# Shaping a minibinder against CheD

Our target is the probable chemoreceptor glutamine deamidase CheD, from the Telluria group.

Target sequence: MSDAKPIDIFLMPGDYFVGDERYRVRTLLGSCVSITLWHPALRIGAMSHFLLPGHGRRKNDRPADKPGMYGVDAMELMIEGMARHGVPLMQCQGKIFGGGAMFPRSEKVRDIGTQNGDCARSMLQQYGIHVVSESLYGEGHRQLIFTIRNGEVLSRQVPPDSAQERWSNAGRRAKA

Starting minibinder: MEDVVISAEQIRKLIVMIIKIMNDDDDDDDDDDDDEEEKEELLLPLLDSLYAFIEFHKIQKLQ

Predicted starting complex, target first:
């Protein structure tokens, strides 16, 4: 394998990526979820950054919608991309990240993160893809770096600290 | 390879996504209650992401 520096891709919410060992894919997750797929022998991988599990009643053809905003769509797009690279899905390793709570007091935000994480688990189980690791839920955003050459996903969760503390202290400061 | 780098351009793109969703004029025949709930559900993870992007961008500038 080449020692050349990887090509960095930053994955925005609602985007997906499929590529070979030249690429390194980065993203930040709040309540969104990323699924990674990786084929160990071919060294081809895919990554998503979806916001909600499914469409509900909205159609994913509006101008503001991105291709992978919904988990069901993002999963199909990753599978199609892996198939175009000749990758047998059953030989892939899956990993799941995200579903965190940036605003822990918001029940709606916590619910969305939980729904997204549960959706990712369910979809990978449905497709029979082996999940080799997970880092889901908790408080704070996650930084992810997926290096396709070796399949490694570095994940770091950062607590939601200064803005939350300032709001709490502002209530106390008004009394002090 | 150190940290994920977030630029002002990425933050702007995320804000544009949020604005487009807020301004989405839905003229479908579907139930209006479901459309409003879906907009709220879609906006929350985007606002989550926006907060994460802004906070991380600030940390990078303090370096």
């Amino acid at each position: 394998m080449s020692d050349a520096k990887p090509i960095d891709i930053f994955l925005m919410p609602g985007d997906y990526f499929v590529g070979d060992e030249r690429y390194r894919v980065r993203t930040l997750l709040g309540s969104c979820v990323s699924i990674t797929l990786w084929h160990p022998a071919l060294r081809i991988g895919a990554m998503s950054h979806f916001l909600l599990p499914g469409h509900g009643r909205r159609k994913n053809d509006r101008p503001a919608d991105k291709p992978g905003m919904y988990g069901v769509d993002a999963m199909e797009l990753m599978i199609e991309g892996m198939a175009r690279h000749g990758v047998p899905l059953m030989q892939c390793q899956g990993k799941i990240f995200g579903g965190g709570a940036m605003f822990p007091r918001s029940e709606k935000v916590r619910d969305i993160g939980t729904q997204n994480g549960d959706c990712a688990r369910s979809m990978l189980q449905q497709y029979g893809i082996h999940v080799v690791s997970e880092s889901l839920y908790g408080e704070g955003h996650r930084q992810l770096i997926f290096t396709i050459r070796n399949g490694e996903v570095l994940s770091r969760q950062v607590p939601p600290d200064s803005a939350q503390e300032r709001w709490s202290n502002a209530g106390r400061r008004a009394k002090a | 390879m150190e940290d994920v780098v977030i630029s002002a351009e990425q933050i702007r793109k995320l804000i544009v996504m949020i604005i487009k969703i807020m301004n989405d004029d839905d003229d479908d025949d579907d139930d209006d209650d479901d459309d409003e709930e879906e907009k709220e559900e879609l906006l929350l993870p985007l606002l989550d992401s926006l907060y994460a992007f802004i906070e991380f961008h600030k940390i990078q500038k303090l370096q």

Every structure and binding effect we discuss is a computed prediction, presumably a reasonable guess, but never a measurement.

## The second helix and the loops

We begin with three binder mutations: D48P, S49L and F56K. Asp48 hydrogen-bonds to target Ser31 and rests on Met102, Ser49 grazes the target, and Phe56 lies against target Leu28 and Gln143. If these are introduced, the predicted verdict is a large impairment, and we keep the starting design as the parent sequence. No reliable bound arrangement emerges. A proline may well disrupt the helix, but we cannot separate it from its companions.

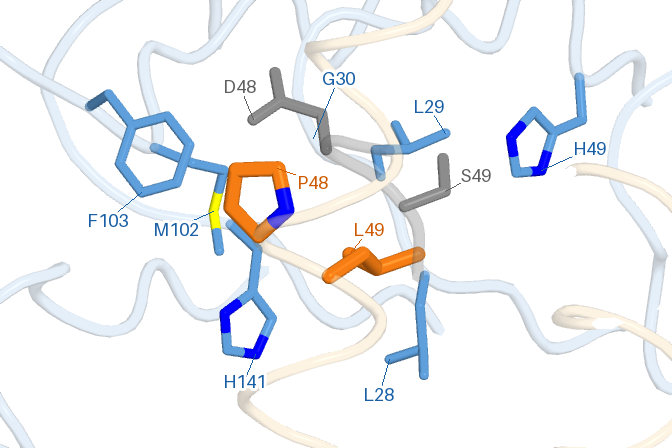
D48P and S49L near target Gly30, His49, Met102 and Phe103, with old side chains gray, new ones orange and target residues blue. Only one of the repeated predictions is pictured each time, with dashes for its possible hydrogen bonds; some don't hold up in repeat predictions, and the text doesn't count them.

Round two tries D3A, F53L and E55K. Asp3 forms a salt bridge with target Arg156, Phe53 covers target Phe10, Met12, Pro13 and Leu28, and Glu55 hardly reaches the surface. These changes leave predicted affinity about the same, so the parent sequence stays. Ala3 loses the bridge and Leu53 keeps only Phe10 and Leu28, while Lys55 pairs with target Asp161 and bonds to the Pro159 backbone. Gains may be offsetting losses.

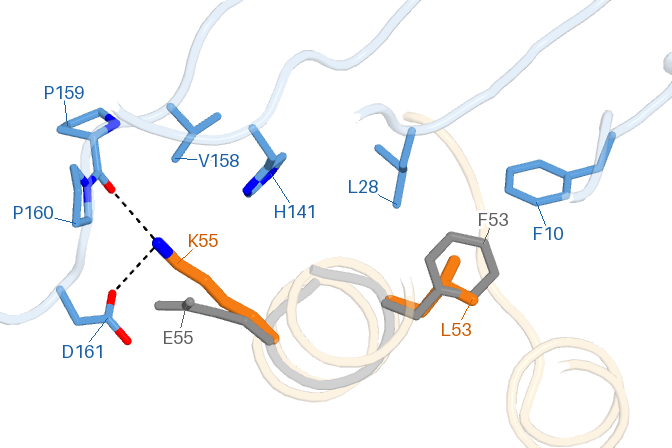
F53L and E55K with target Phe10, Leu28, Pro159 and Asp161.

Now we try F53Q and E55L, again replacing the broadly contacting ring and the loosely engaged glutamate. Taken together, they appear to disfavor binding in the prediction, and we drop them. Gln53 retains only target Leu28, and Leu55 merely brushes target His141. A polar amide probably suits this greasy patch poorly, and leucine offers no compensating salt bridge.

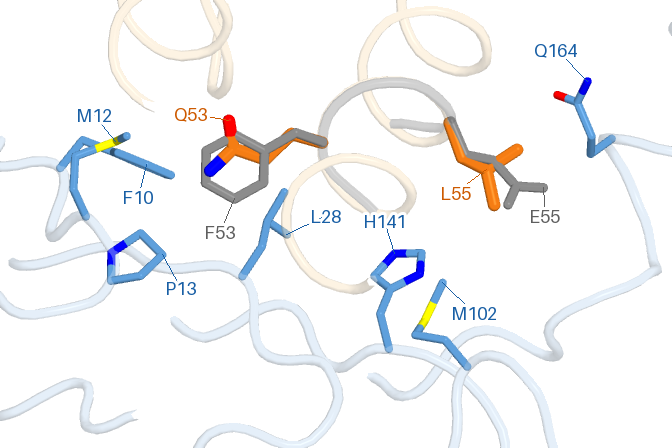
F53Q and E55L with target Phe10, Met12, Pro13, Leu28 and His141.

Next comes D31Y, at a binder loop aspartate with no lasting target contact. Following this mutation, the modelled complex is about equally stable, and the parent sequence stands. The tyrosine finds no partner either, which likely explains the indifference.

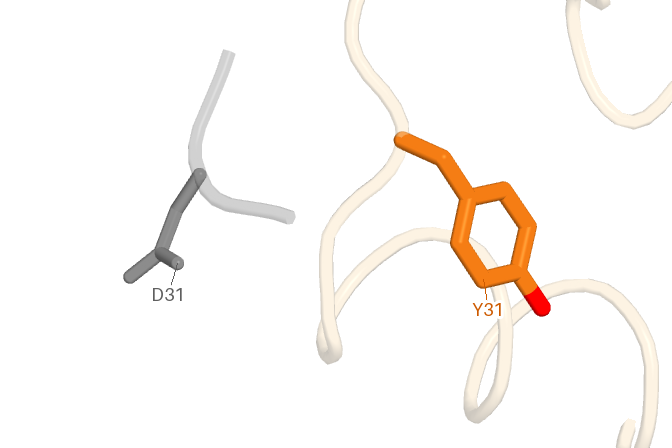
D31Y, with the old binder laid onto the new pose and no target residue close enough to draw.

Round five tests E55R alone, where the glutamate only skims target Met102 and Ser162. We examine binding, and the predicted result is a gain over the parent sequence, so Arg55 is carried forward. It hydrogen-bonds to the backbones of target Pro159 and Pro160 and leans on Pro160. A long, positive hydrogen-bond donor plausibly suits this loop, with its backbone carbonyls and acidic Asp161, much as lysine seemed to.

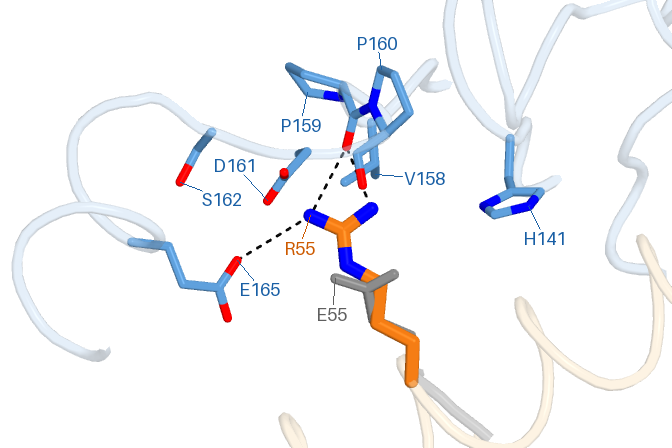
E55R beside target Pro159, Pro160 and Asp161.

## The target's strands and neighboring loops

Round six combines M1N, M17H and A52V. Met1 spreads over target strand residues including Gln143, Ile145 and Leu154, Met17 touches target Lys66, and Ala52 sits against target Leu28 and His141. If we introduce all three, the computed verdict is impairment, and we discard them. Asn1 lets go, His17 keeps Lys66, and Val52 adds target Met102. The binder shifts and loses its N-terminal salt bridges. Crowding at position 52 could contribute, though nothing isolates it.

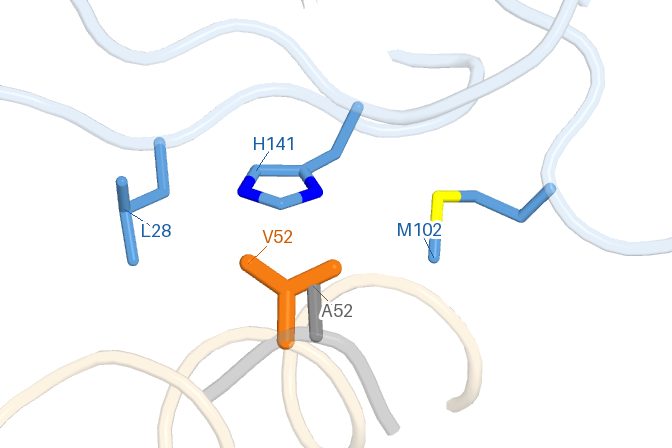
A52V among target Leu28, Met102 and His141.

We turn to Q10E and D28E. The binder's Gln10, in its first helix, lies on target Phe10 and Met12, while its Asp28 has no consistent partner. These changes do not appreciably alter predicted affinity, and neither is kept. Glu10 makes the same contacts and Glu28 remains unengaged, so similar shapes probably do similar jobs.

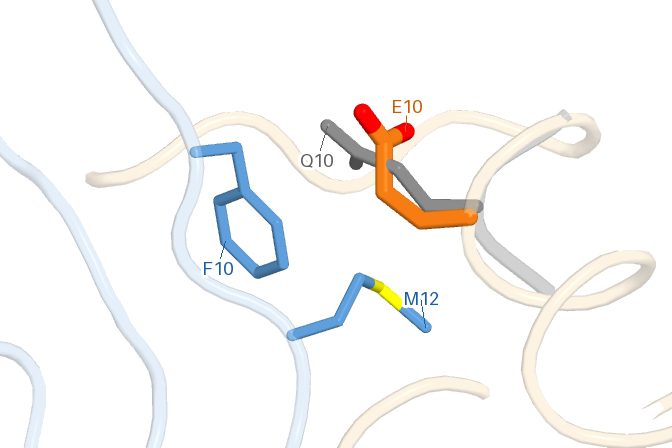
Q10E against target Phe10 and Met12.

In P45A, we replace a second-helix proline that touches target Leu51 and Ile112. Taken on its own, it appears binding-neutral in the model, and the parent sequence is unchanged. Alanine keeps Leu51 but loses Ile112, suggesting that this second contact is dispensable.

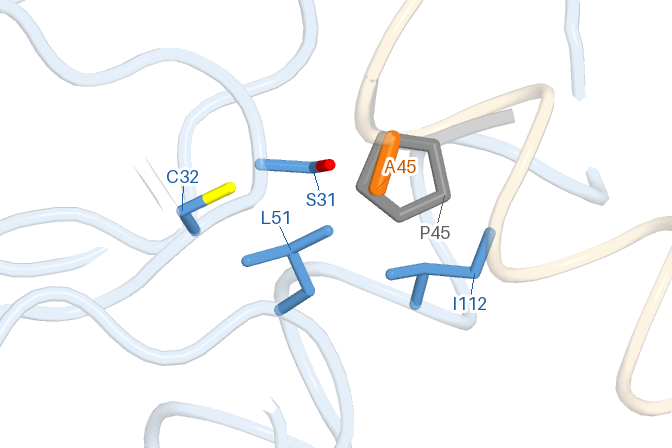
P45A near target Leu51 and Ile112.

Round nine pairs D28Y with F56R. The binder's Asp28 is still unengaged, and Phe56 contacts target Leu28, Gln143 and Val158. Following these mutations, the complex is predicted to be more stable, and both enter the parent sequence. Tyr28 makes no steady contact, whereas Arg56 keeps Leu28 and Gln143 and trades Val158 for His141. Binder Arg55 also reaches target Asp161. Arginine, with its hydrocarbon stem and polar tip, may suit this mixed surface, although we never see it tested alone.

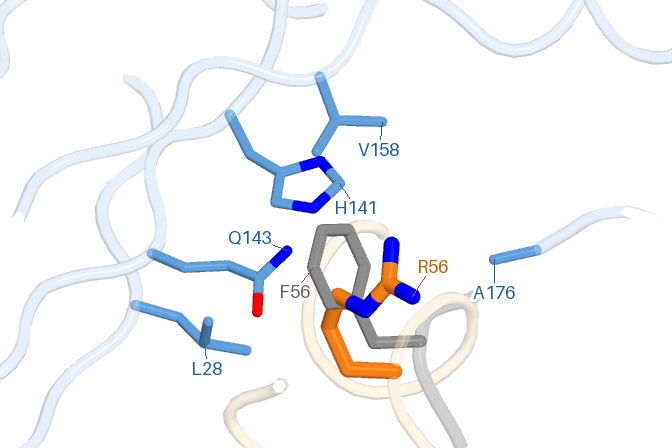
F56R with target Leu28, His141, Gln143 and Val158.

## Hydrophobic patches and their borders

Now consider E37V and F53V. Glu37 forms a salt bridge with target Arg57, and Phe53 spans the patch around target Phe10. For binding, the predicted result is a loss relative to the parent sequence, so we set them aside. Val37 loses its partner, Val53 reaches only target Leu28, and binder Arg56 slips off target His141 and Gln143. Valine is hydrophobic but probably too short here, and the missing bridge may add to the cost.

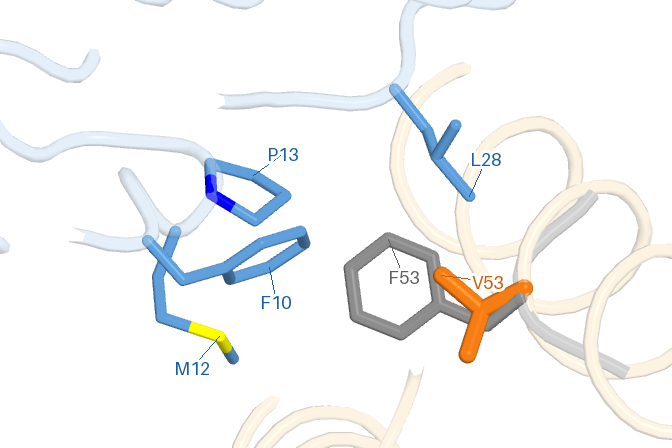
F53V facing target Phe10, Met12, Pro13 and Leu28.

Round eleven brings E2D, D48M and F53L. Glu2 pairs with target Arg24 and Arg26, Asp48 bonds to target Ser31 beside Met102 and Phe103, and Phe53 fills its usual patch. If these go in, the modelled verdict is impairment, and none is retained. Asp2 loses both bridges, Met48 exchanges hydrogen bonds for packing that extends to target Val109, and Leu53 holds only Leu28. Since F53L appeared in a neutral combination earlier, the losses may be cumulative.

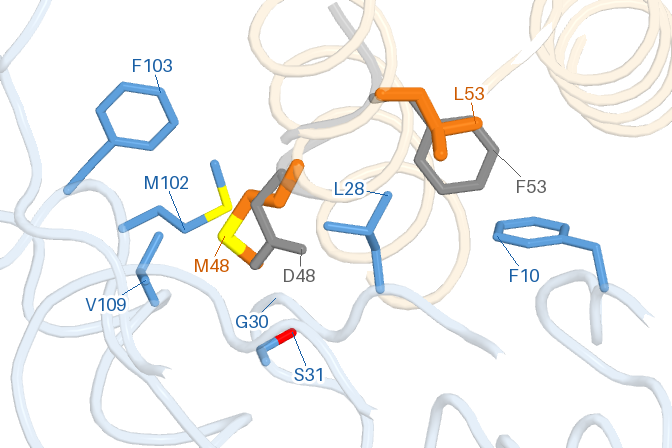
D48M and F53L with target Phe10, Leu28, Ser31, Met102, Phe103 and Val109.

Next are E41K and A52K. Glu41 rests on target Leu52, and the binder's Ala52 on target His141. The pair decreases predicted affinity, so we keep the parent sequence. Lys41 preserves its contact, and Lys52 adds target Leu28 and Met102, but binder Arg55 loses His141 and its bond to the Pro159 backbone. As with valine, a larger residue at 52 touches more and may disturb its neighbors.

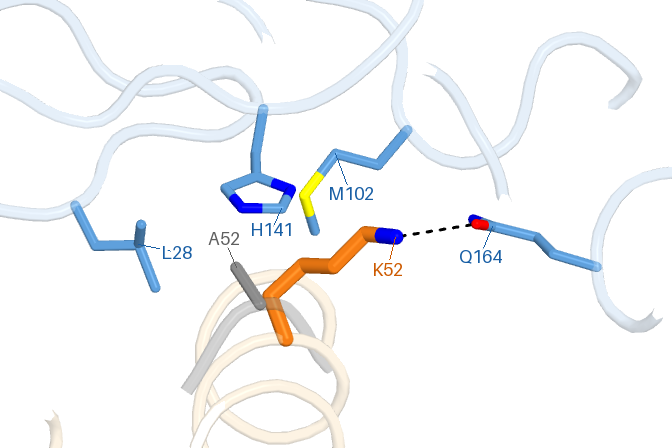
A52K among target Leu28, Met102 and His141.

We then try M1N, I6A and Y51E. Met1 lies across the target's strands, Ile6 touches target Phe10 and Leu28, and Tyr51 rests on target Met102 and Phe103 while bonding to Asp161. Taken together, they appear neutral for predicted binding, and are not adopted. Asn1 disengages, Ala6 just brushes Leu28, and Glu51 keeps Met102 and Phe103 but loses Asp161. Binder Val4 and Pro45 pick up some packing, yet the contacts do not really explain this tolerance.

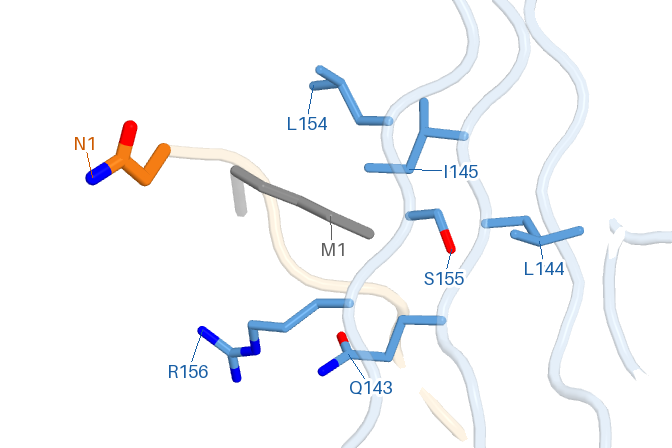
M1N beside target Gln143, Ile145, Leu154 and Arg156.

Round fourteen tests D48I alone, replacing the aspartate that bonds to target Ser31 and touches Gly30, Met102 and Phe103. Following this mutation, the computed complex is about as stable as before, and Asp48 stays. Isoleucine gives up the hydrogen bonds, keeps the packing and adds target Val109. Hydrophobic contact can apparently substitute for those bonds, which also cautions us against blaming methionine in round eleven.

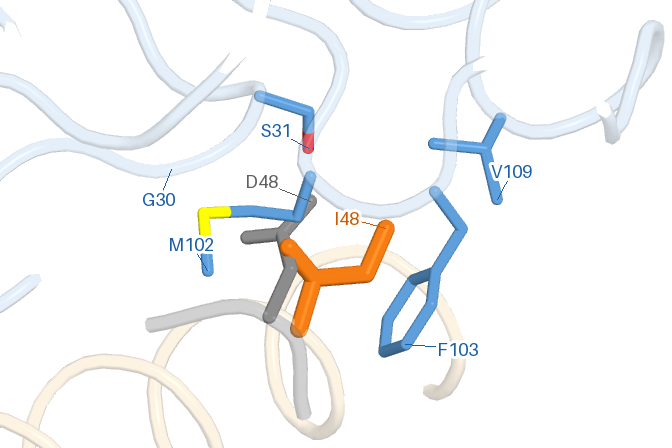
D48I with target Gly30, Ser31, Met102, Phe103 and Val109.

## The charged loop around target Arg62

Here we combine K13E, K20E and E38R. The two first-helix lysines graze target Met12 and Asp65, respectively, and Glu38 hydrogen-bonds to target Tyr70. The predicted result for binding is a gain over the parent sequence, and all three are carried forward. Both new glutamates remain marginal, while Arg38 forms a salt bridge with Asp65 and lies against target Arg62 despite their like charges. Binder Ile21 also settles onto target Ala64 and Met69. A better grip on this loop is the likely reason, though the credit belongs to the trio.

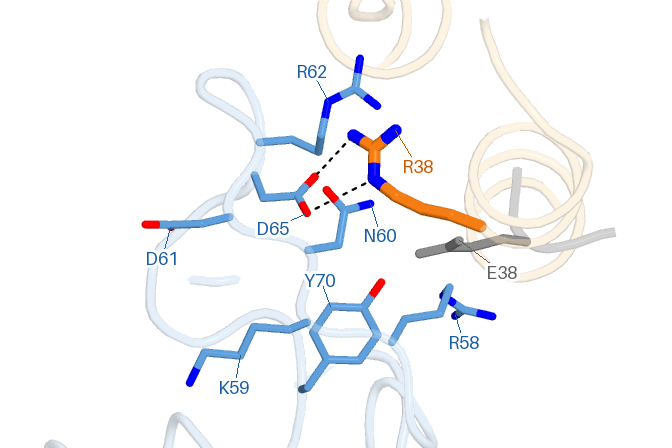
E38R with target Arg58, Arg62, Asp65 and Tyr70.

Round sixteen tries E13F and R38H. Glu13 only skims target Met12, while Arg38 engages target Arg62 and Asp65. If both are introduced, the predicted verdict is impairment, and the parent sequence stands. Phe13 still hardly touches, and His38 turns to target Arg58 and Tyr70, giving up the bridge. Binder Ile21 and Asp24 lose contacts too. Histidine, shorter and mostly uncharged, probably cannot stand in for arginine.

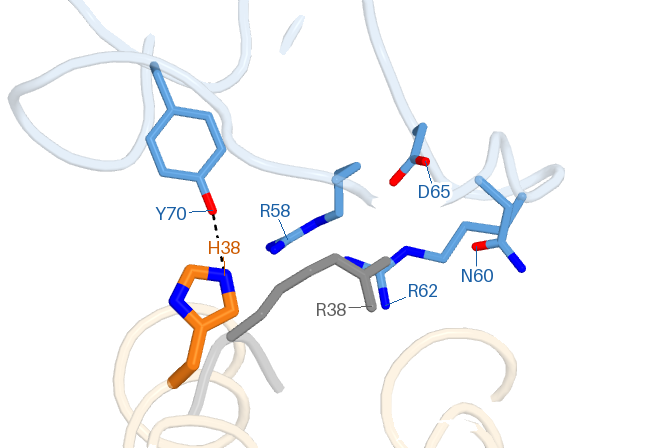
R38H with target Arg58, Arg62, Asp65 and Tyr70.

## The whole interface

Our best design comes from round fifteen and carries K13E, K20E, D28Y, E38R, E55R and F56R. It is predicted to bind far better than the start, with a confidently modelled interface.

Final sequence: MEDVVISAEQIRELIVMIIEIMNDDDDYDDDDDDDEERKEELLLPLLDSLYAFIRRHKIQKLQ

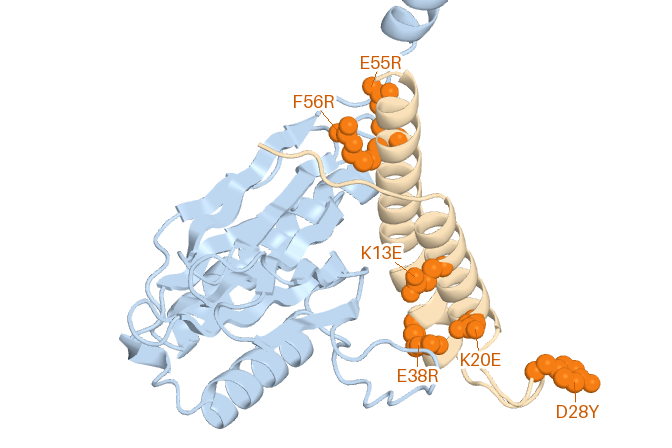
The final complex, with the target pale blue, the binder pale orange and side chains that differ from the start as orange spheres.

So what does CheD want? The predictions favor a helix that lays Phe53 across target Phe10, Met12, Pro13 and Leu28, with a small alanine beside it at binder position 52. Binder Leu42, Leu44, Pro45 and Leu46 supply further hydrophobic contact around target Leu51, Leu52 and Ile112, although position 45 accepts alanine. Position 48 takes aspartate or isoleucine.

At the edges, the predictions favor arginine: at binder position 55 near target Asp161, the only gain traced to a single mutation, and probably at 56 near target His141 and Gln143 and at 38 near target Asp65. Binder Glu2, Asp24 and Asp35 answer the target's own arginines, while positions 28 and 31 offer no steady contact.

The predictions argue against smaller or polar residues at binder position 53, extra bulk at 52, histidine in place of Arg38, and proline at 48. Each of those warnings comes from mutations made in combination, so we hold them as inferences.